# Minibinder mutations against a Bacteroidota N-acetyltransferase domain-containing protein

The target is an N-acetyltransferase domain-containing protein from Bacteroidota.

Target sequence: MKISSEEIILQTTSSDDTELRRLLEDYHDIKYMSEKRLYPSAMPSEYVFRIEAGSNLIGEASLTNIKWLNRKSELSLALSPAYYRKGYGSIALKLLIGFAFDTMNFHRLEAEIVEENTASLTLFRKAGFIMEGRLREAKYINGKYQDILRYGLLREEYNPEWMAISDSIL

Starting binder: ESLVERYKKMGPGAVAELESDLKQLIKNFEELLEFLKKSKYLSEEDKEDEKKFAESAIEWSKEQLKEI

In silico complex, binder last:
């Protein structure tokens, strides 16, 4: 595929483009290179957990897109609707944050939340996540484009004492 | 093609950055080993499994450094 305007041409290429590879081989600022190039394929890029309440399977919690050099991960939770509004999301989130920071020594956790998902927004804000950006019209839901909100939590901002588990239980 | 061979083709500046990143990875995983000892979330069996991963990652990183 080829796209052009004036003296500039954009042309599709592949990983086999030896001319392009040679042109870029002397690029001295490799800190823009993907961190994935530093890991064997067997290094985990995710931890996926079943969430169980007593003997019941109620959902999934995960750390995904793990960057071991930068010590960061995406975080997500999904509960079956049958278990909503019972405080289980808050407990699972606290456990996953504690695992990431206190066991796995991560520096940073990230989350994406669709703007209309006010329950998740409330949960993550109470856990201390800070909004860092708005991805305008990033997701199509129910006939319209919704914004996605990006949230972050740094290890130094983590405080288990003010996490909202007791509020949700009450 | 090995990771080190690819970086050598990119030039000596790229190799220096790779060396620095591999040393930082070793440090990160050595710190992870210390955090595992203190974990209240994992069973002793799960701690041992994560320890084996971290030690394998350290060893792989050291092997890459020897290729430089």
């Amino acid at each position: 595929m080829k796209i052009s305007s004036e003296e500039i041409i954009l042309q599709t290429t592949s990983s086999d483009d030896t001319e392009l590879r040679r042109l870029l081989e002397d690029y001295h600022d490799i800190k823009y290179m993907s961190e994935k190039r530093l890991y064997p394929s067997a290094m985990p890029s995710e931890y996926v957990f079943r969430i169980e309440a007593g003997s019941n399977l109620i959902g999934e919690a995960s750390l995904t897109n793990i960057k071991w050099l930068n010590r960061k991960s995406e975080l997500s939770l999904a509960l079956s609707p049958a278990y909503y509004r019972k405080g289980y999301g808050s407990i699972a989130l606290k456990l996953l944050i504690g695992f990431a920071f206190d066991t796995m020594n991560f520096h940073r956790l990230e989350a994406e939340i669709v703007e209309e998902n006010t329950a998740s927004l409330t949960l993550f804000r109470k856990a201390g996540f800070i909004m860092e950006g708005r991805l305008r019209e990033a997701k199509y839901i129910n006939g319209k484009y919704q914004d996605i909100l990006r949230y972050g939590l740094l290890r130094e901002e983590y405080n288990p004492e003010w996490m909202a588990i007791s509020d949700s239980i009450l | 093609e090995s990771l080190v061979e690819r970086y050598k083709k990119m030039g000596p500046g790229a190799v220096a950055e790779l060396e620095s990143d591999l040393k930082q990875l070793i440090k990160n995983f050595e710190e992870l080993l210390e955090f595992l000892k203190k974990s209240k979330y994992l069973s002793e069996e799960d701690k041992e499994d994560e320890k084996k991963f971290a030690e394998s990652a350290i060893e792989w990183s050291k092997e890459q450094l020897k290729e430089i």

All structures and effects on binding are computed rather than measured, and they may be mistaken.

## The target surfaces around I30 and T103

In trial 1, the binder mutations Y7F and E17L are predicted to leave binding about the same. Residue 7, in helix 1, shifts from target I30 to L38. In helix 2, L17 keeps the glutamate's contact with target I30 and adds Y27 and K31, while binder W60 loses target Y39. The more hydrophobic pair brings no net benefit, and the starting design remains the parent sequence.

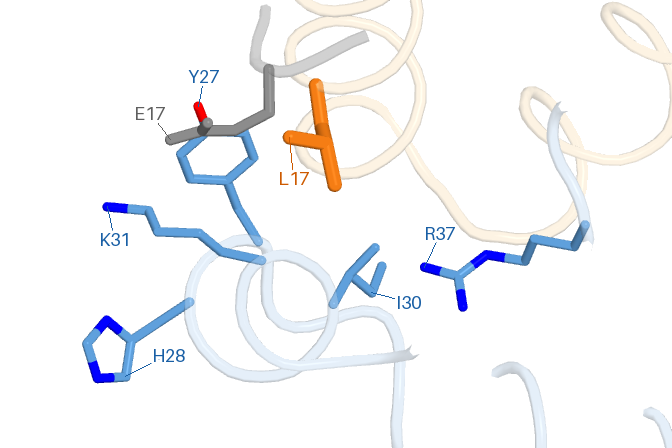
E17L, with the old side chain in gray, the new one in orange, and target Y27, H28, I30, K31 and R37 in blue. The close-ups each come from a single predicted structure, whose polar contacts are dashed; some don't hold up in repeat predictions, and the text doesn't count them.

Trial 2 makes L3Y in helix 1, with no appreciable change in predicted binding. The leucine grazes target R37 and L38, and the tyrosine grazes L38 and Y39. Although binder A57 gains contact with target M43, position 3 seems too peripheral for the larger ring to matter.

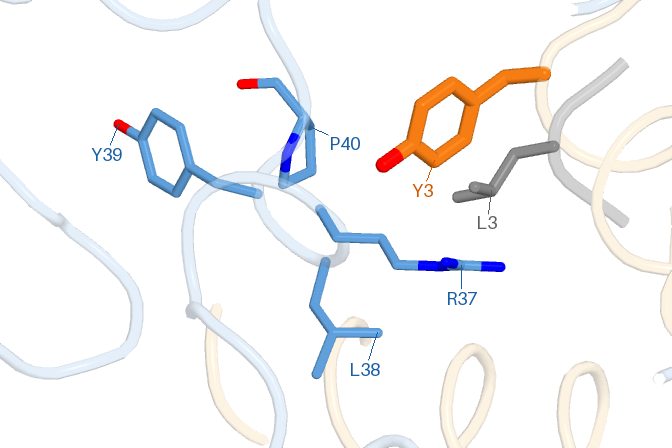
L3Y beside target R37, L38, Y39 and P40.

In trial 3, L42D, in the loop between helices 2 and 3, is predicted to weaken binding. Leucine rests against target F99 and T103, whereas aspartate finds no lasting partner. Binder S39 and Y41 lose packing against target T103 and L95, respectively, and binder E31 loses its hydrogen bond to target N105. A short, charged side chain probably cannot cover this largely nonpolar patch, and L42 stays.

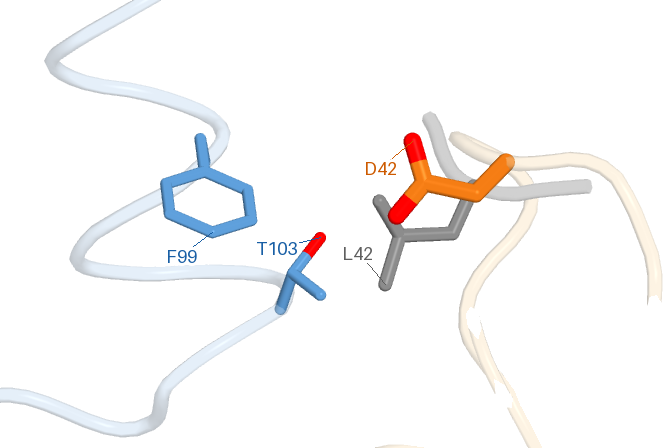
L42D beside target F99 and T103.

Trial 4 combines D21W and L36Q in helix 2, and the design is expected to bind about as well as the parent sequence. Tryptophan keeps the aspartate's contacts with target L38 and L69 and extends to I30 and K31. Q36 sits more fully against target T103 than leucine does, but binder E31 loses its hydrogen bond to target N105. The broader contact yields no clear gain, and neither mutation is kept.

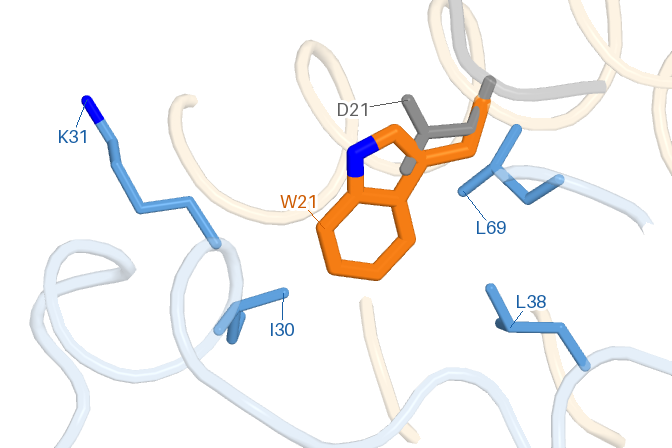
D21W among target I30, K31, L38 and L69.

## Binder helix 2 and the adjoining loop

In trial 5, F35H in helix 2 is predicted to strengthen binding. Phenylalanine lies against target D102, N105 and R155, all polar residues. Histidine contacts target T103 and N105 and forms hydrogen bonds with N105 and R155. This polar rim may be a poor setting for a bulky phenyl ring. F35H joins the parent sequence.

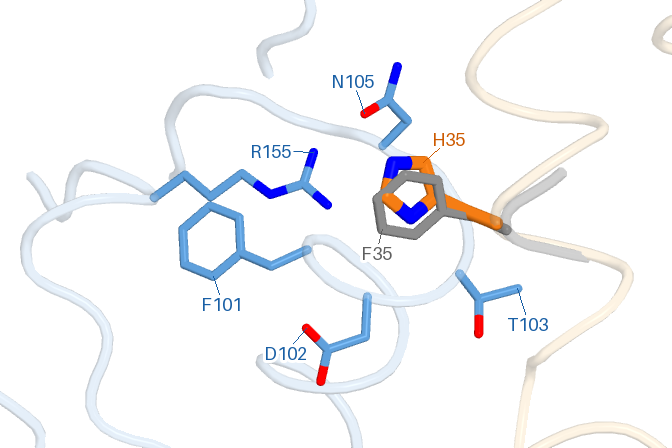
F35H with target F101, D102, T103, N105 and R155.

Trial 6 pairs L25K in helix 2 with W60Y in helix 3, and the design is predicted to bind far more weakly. L25 nestles against target W68 and L69; lysine keeps L69 but trades W68 for Y39. W60 covers target L38 and P40, while tyrosine only brushes P40. Placing a charge among hydrophobic residues is a plausible cause, though the trial does not separate the mutations. Both are discarded.

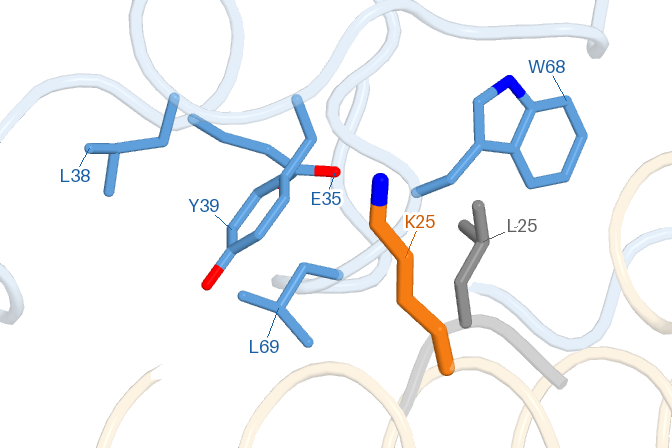
L25K among target E35, L38, Y39, W68 and L69.

With the loop mutation Y41T, the design in trial 7 is expected to be a weaker binder. The tyrosine lies across target L95, G98 and F99, but threonine makes only glancing contact with T103. Binder S39 also loses its packing and hydrogen bond with target T103, and binder L42 loses target F99. The ring probably fills the space over the target's glycine and steadies the whole loop, and it is retained.

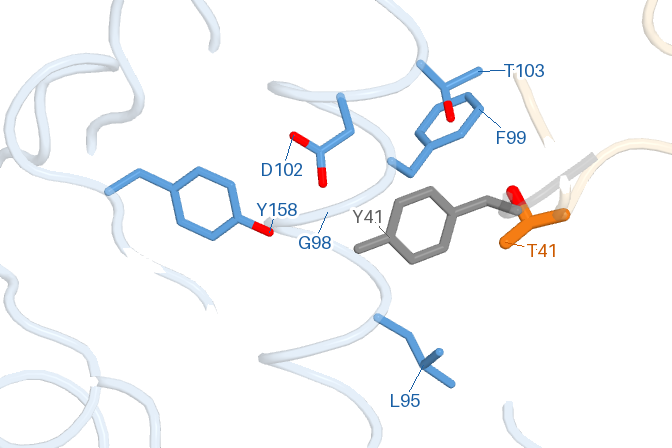
Y41T with target L95, G98, F99, D102, T103 and Y158.

Trial 8 introduces H35K and, in helix 3, E50I, leaving predicted binding essentially unchanged. Like histidine, K35 forms a hydrogen bond with target N105. It also bonds to the backbone of target F101, but its charge lies near target R71 and R155. I50 gives up the glutamate's hydrogen bond to target Y47 for nonpolar contact with M104. Gains and losses may cancel, and the parent sequence stands.

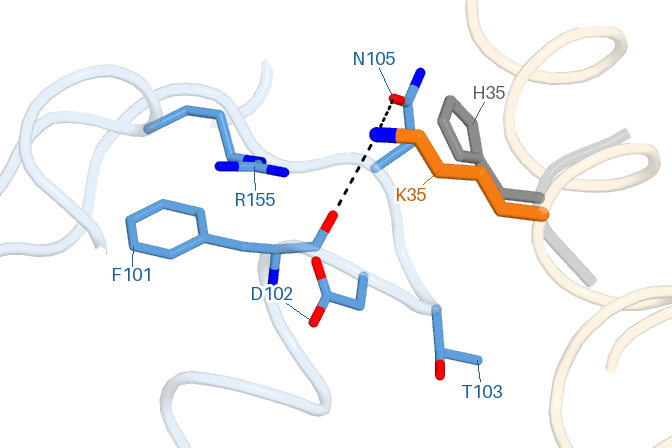
H35K with target F101, D102, T103, N105 and R155.

## Binder helix 3 and target residues L38 to P44

In trial 9, G13K in helix 2 and A54V in helix 3 give a design that is predicted to bind more tightly. Neither glycine nor lysine at position 13 has a persistent target contact. V54 reaches target M43, which alanine does not, and binder L18, L22 and L25 all gain contact with target L38. Closer hydrophobic packing could explain the result, as could a steadier helix once glycine is replaced. Both mutations are carried forward.

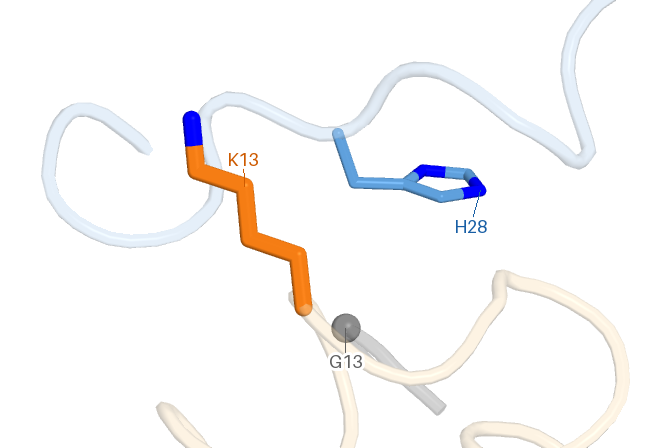
G13K shown with target H28.

Trial 10 makes W60V, which is predicted to have little effect on binding. Valine loses the tryptophan's contacts with target L38 and P40, and binder L18, L22 and L25 also lose L38, while binder E17 gains target K31. The contacts do not explain why so much lost packing is tolerated. The parent sequence keeps W60.

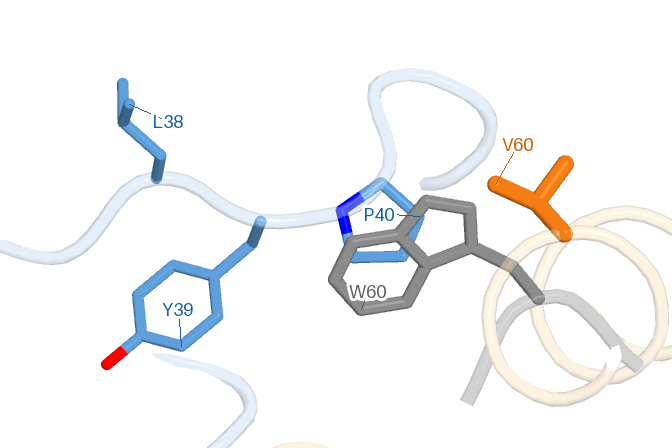
W60V beside target L38, Y39 and P40.

The helix 3 mutations F53K and S61N, in trial 11, are together predicted to strengthen binding. F53 only skims target A42 and M43, and lysine skims these and P44. N61 lightly touches target L38 and Y39, where serine has no stable contact. Binder L25 and F29 gain target Y39, while binder L18 and L22 lose target L38. Lysine may suit a loosely engaged position better than an aromatic ring, but its share of the effect is unknown. Both enter the parent sequence.

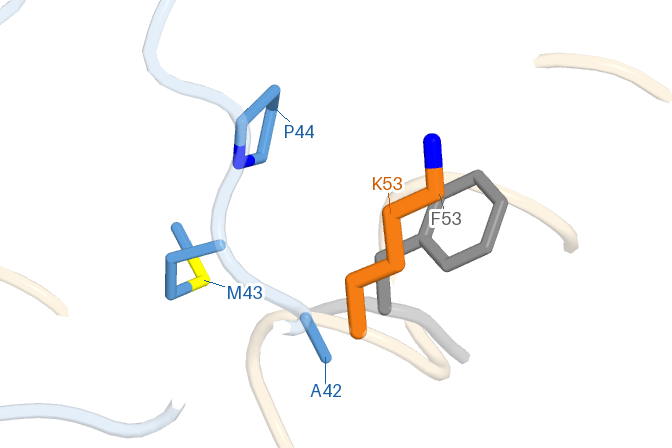
F53K beside target A42, M43 and P44.

Trial 12 combines K53F with A57Y, and the result is expected to be a weaker binder. The restored phenylalanine lacks even the lysine's light contacts. A57 fits against target P40 and M43, whereas tyrosine lies against M43 and P44. Binder F29 loses target Y39, although binder D21 gains a salt bridge to target R37. Crowding at position 57 or an unengaged ring at 53 could be responsible, and neither change is kept.

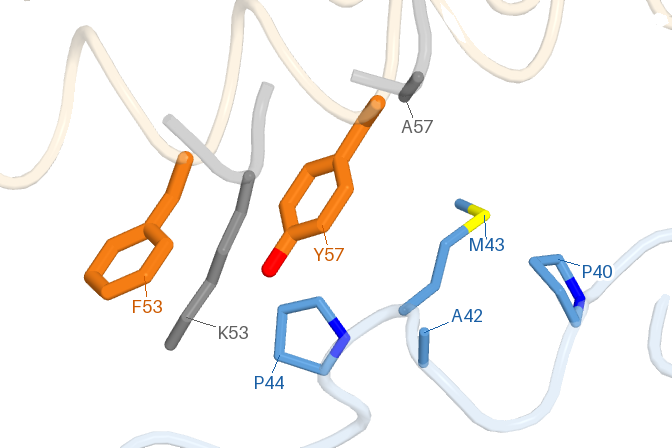
A57Y and K53F with target P40, A42, M43 and P44.

In trial 13, F29H in helix 2 and K53Y are predicted to weaken binding. H29 keeps the phenylalanine's contacts with target M43 and W68 but loses Y39. Y53 meets target M43 and P44 more fully than lysine, yet binder D21, L25 and W60 all part from target L38. A polar ring may suit the hydrophobic surroundings of position 29 poorly, though the tyrosine may also contribute. The parent sequence is unchanged.

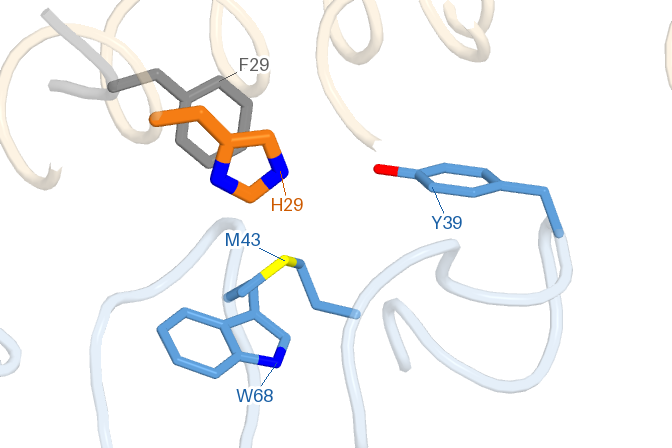
F29H among target Y39, M43 and W68.

## Target W68, M104 and the edges of the site

Trial 14 makes L36M in helix 2, and predicted binding stays about level. Leucine grazes target T103 and M104, while methionine settles against M104. Exchanging similar nonpolar side chains appears to matter little here, and L36 remains.

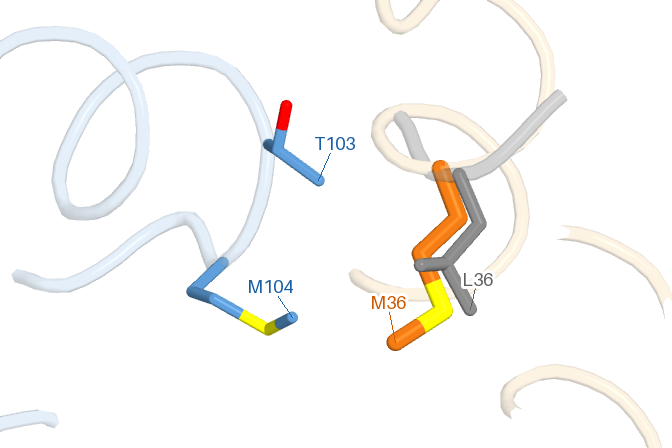
L36M beside target T103 and M104.

With A14K and F29Y in helix 2, the design in trial 15 is expected to bind much like the parent sequence. K14 leans on target I30, which alanine scarcely reaches. Y29 retains target M43 and W68 but loses Y39, and binder Y7 loses its hydrogen bond to target R37. A ring against target M43 and W68 may matter more than the Y39 contact. Neither mutation is adopted.

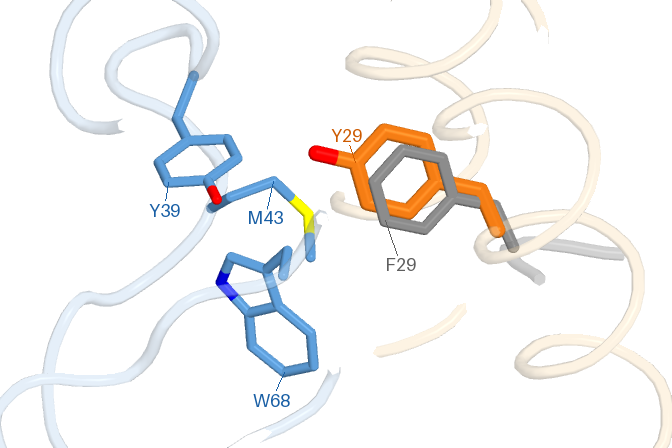
F29Y among target Y39, M43 and W68.

Trial 16 pairs Y41K with W60A, and the design is predicted to bind more weakly. K41 forms salt bridges with target D102 and D167 in place of the ring's packing against L95, G98 and F99. A60 loses the tryptophan's contacts with target L38, Y39 and P40, and binder D21 and L25 lose L38. The earlier single mutations at these positions make loss of the tyrosine the likelier cause, although alanine at 60 may cost more than valine. Both are dropped.

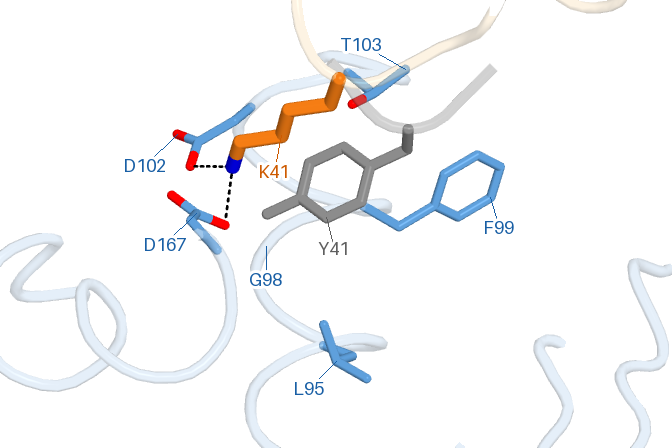
Y41K with target L95, G98, F99, D102, T103 and D167.

In trial 17, L36N and E50M are predicted to make little difference to binding. N36, like leucine, only brushes target T103. M50 exchanges the glutamate's hydrogen bond to target Y47 for packing against W68 and M104, and binder E31 gains a hydrogen bond to target N105. Position 50 seems able to use either polar or nonpolar partners. The parent sequence stands.

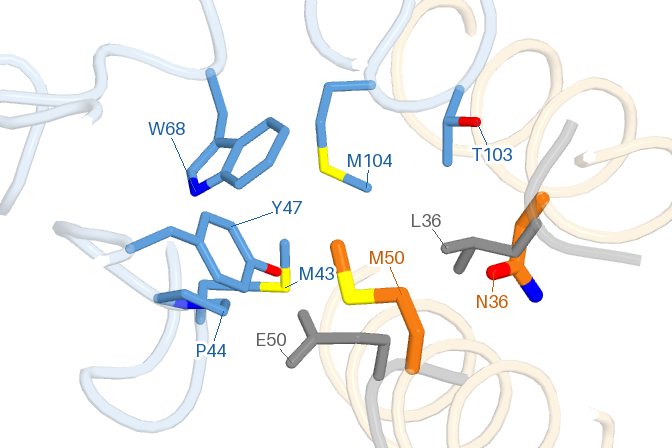
E50M and L36N with target M43, P44, Y47, W68, T103 and M104.

Trial 18 combines H35L and L36M, giving a design expected to be a comparable binder. L35 lies against target D102, T103 and N105 without the histidine's hydrogen bonds to N105 and the D102 backbone, and M36 just grazes target T103. Binder N28 and E31 gain hydrogen bonds to target N105, which may compensate. Hydrogen bonding from position 35 thus appears dispensable, though the pair is not kept.

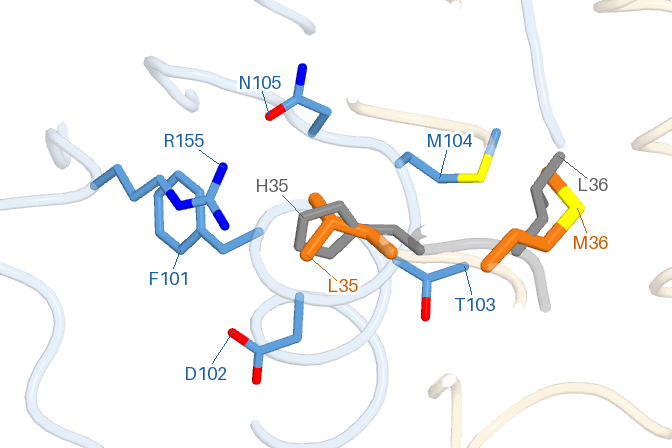
H35L and L36M with target F101, D102, T103, M104, N105 and R155.

In trial 19, A14Q leaves predicted binding about where it was. A faint contact with target I30 gives way to a faint one with E25. Binder K13 gains a salt bridge to target D26, while binder Y7 loses its hydrogen bond to target R37 and binder L25 and F29 lose target Y39. These shifts apparently balance, and A14 stays.

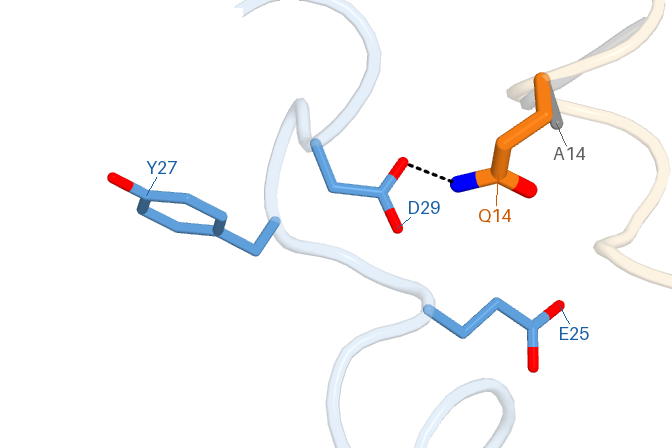
A14Q, with the old binder laid onto the new pose, near target E25, Y27 and D29.

## The interface as a whole

The best design comes from trial 11 and carries G13K, F35H, F53K, A54V and S61N. It is predicted to bind far more tightly than the starting design, and its interface is modelled with confidence.

Final binder: ESLVERYKKMGPKAVAELESDLKQLIKNFEELLEHLKKSKYLSEEDKEDEKKKVESAIEWNKEQLKEI

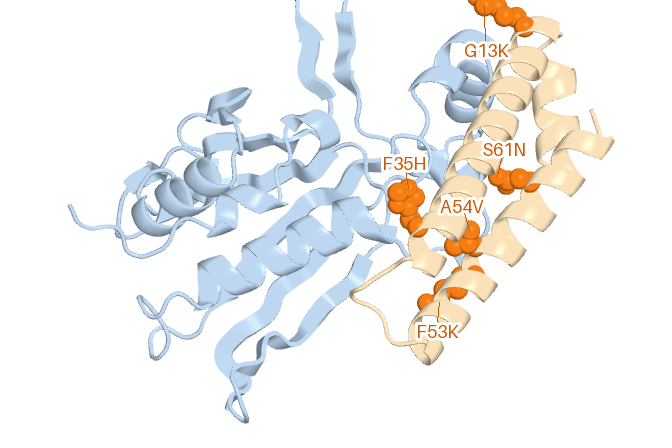
The final complex, with the target in pale blue, the binder in pale orange and the side chains that differ from the start as orange spheres.

The predictions favor a hydrophobic center, with binder L25, F29 and L32 covering target L38, Y39, M43, W68, L69 and M104, and binder N28 hydrogen-bonded to the target backbone alongside. In the binder loop, they favor an aromatic ring at 41 over target L95, G98 and F99, with a nonpolar side chain at 42 and S39 bonded to target T103. Histidine is preferred to phenylalanine at binder position 35, where lysine and leucine also hold up in paired mutations. On helix 3, the favored design sets compact V54 and A57 against target M43 and has polar residues at 53 and 61, although none of these was tested alone.

The predictions disfavor shortening or charging the binder's loop residues 41 and 42, even where salt bridges result. With less certainty, because the mutations came in pairs, they disfavor a charge at 25, histidine at 29 and aromatic rings at 53 or 57. Binder positions 3, 7, 14, 17, 21, 36 and 50 accept the substitutions tried, and 60 accepts valine, but added contact at the margins does not by itself bring tighter predicted binding.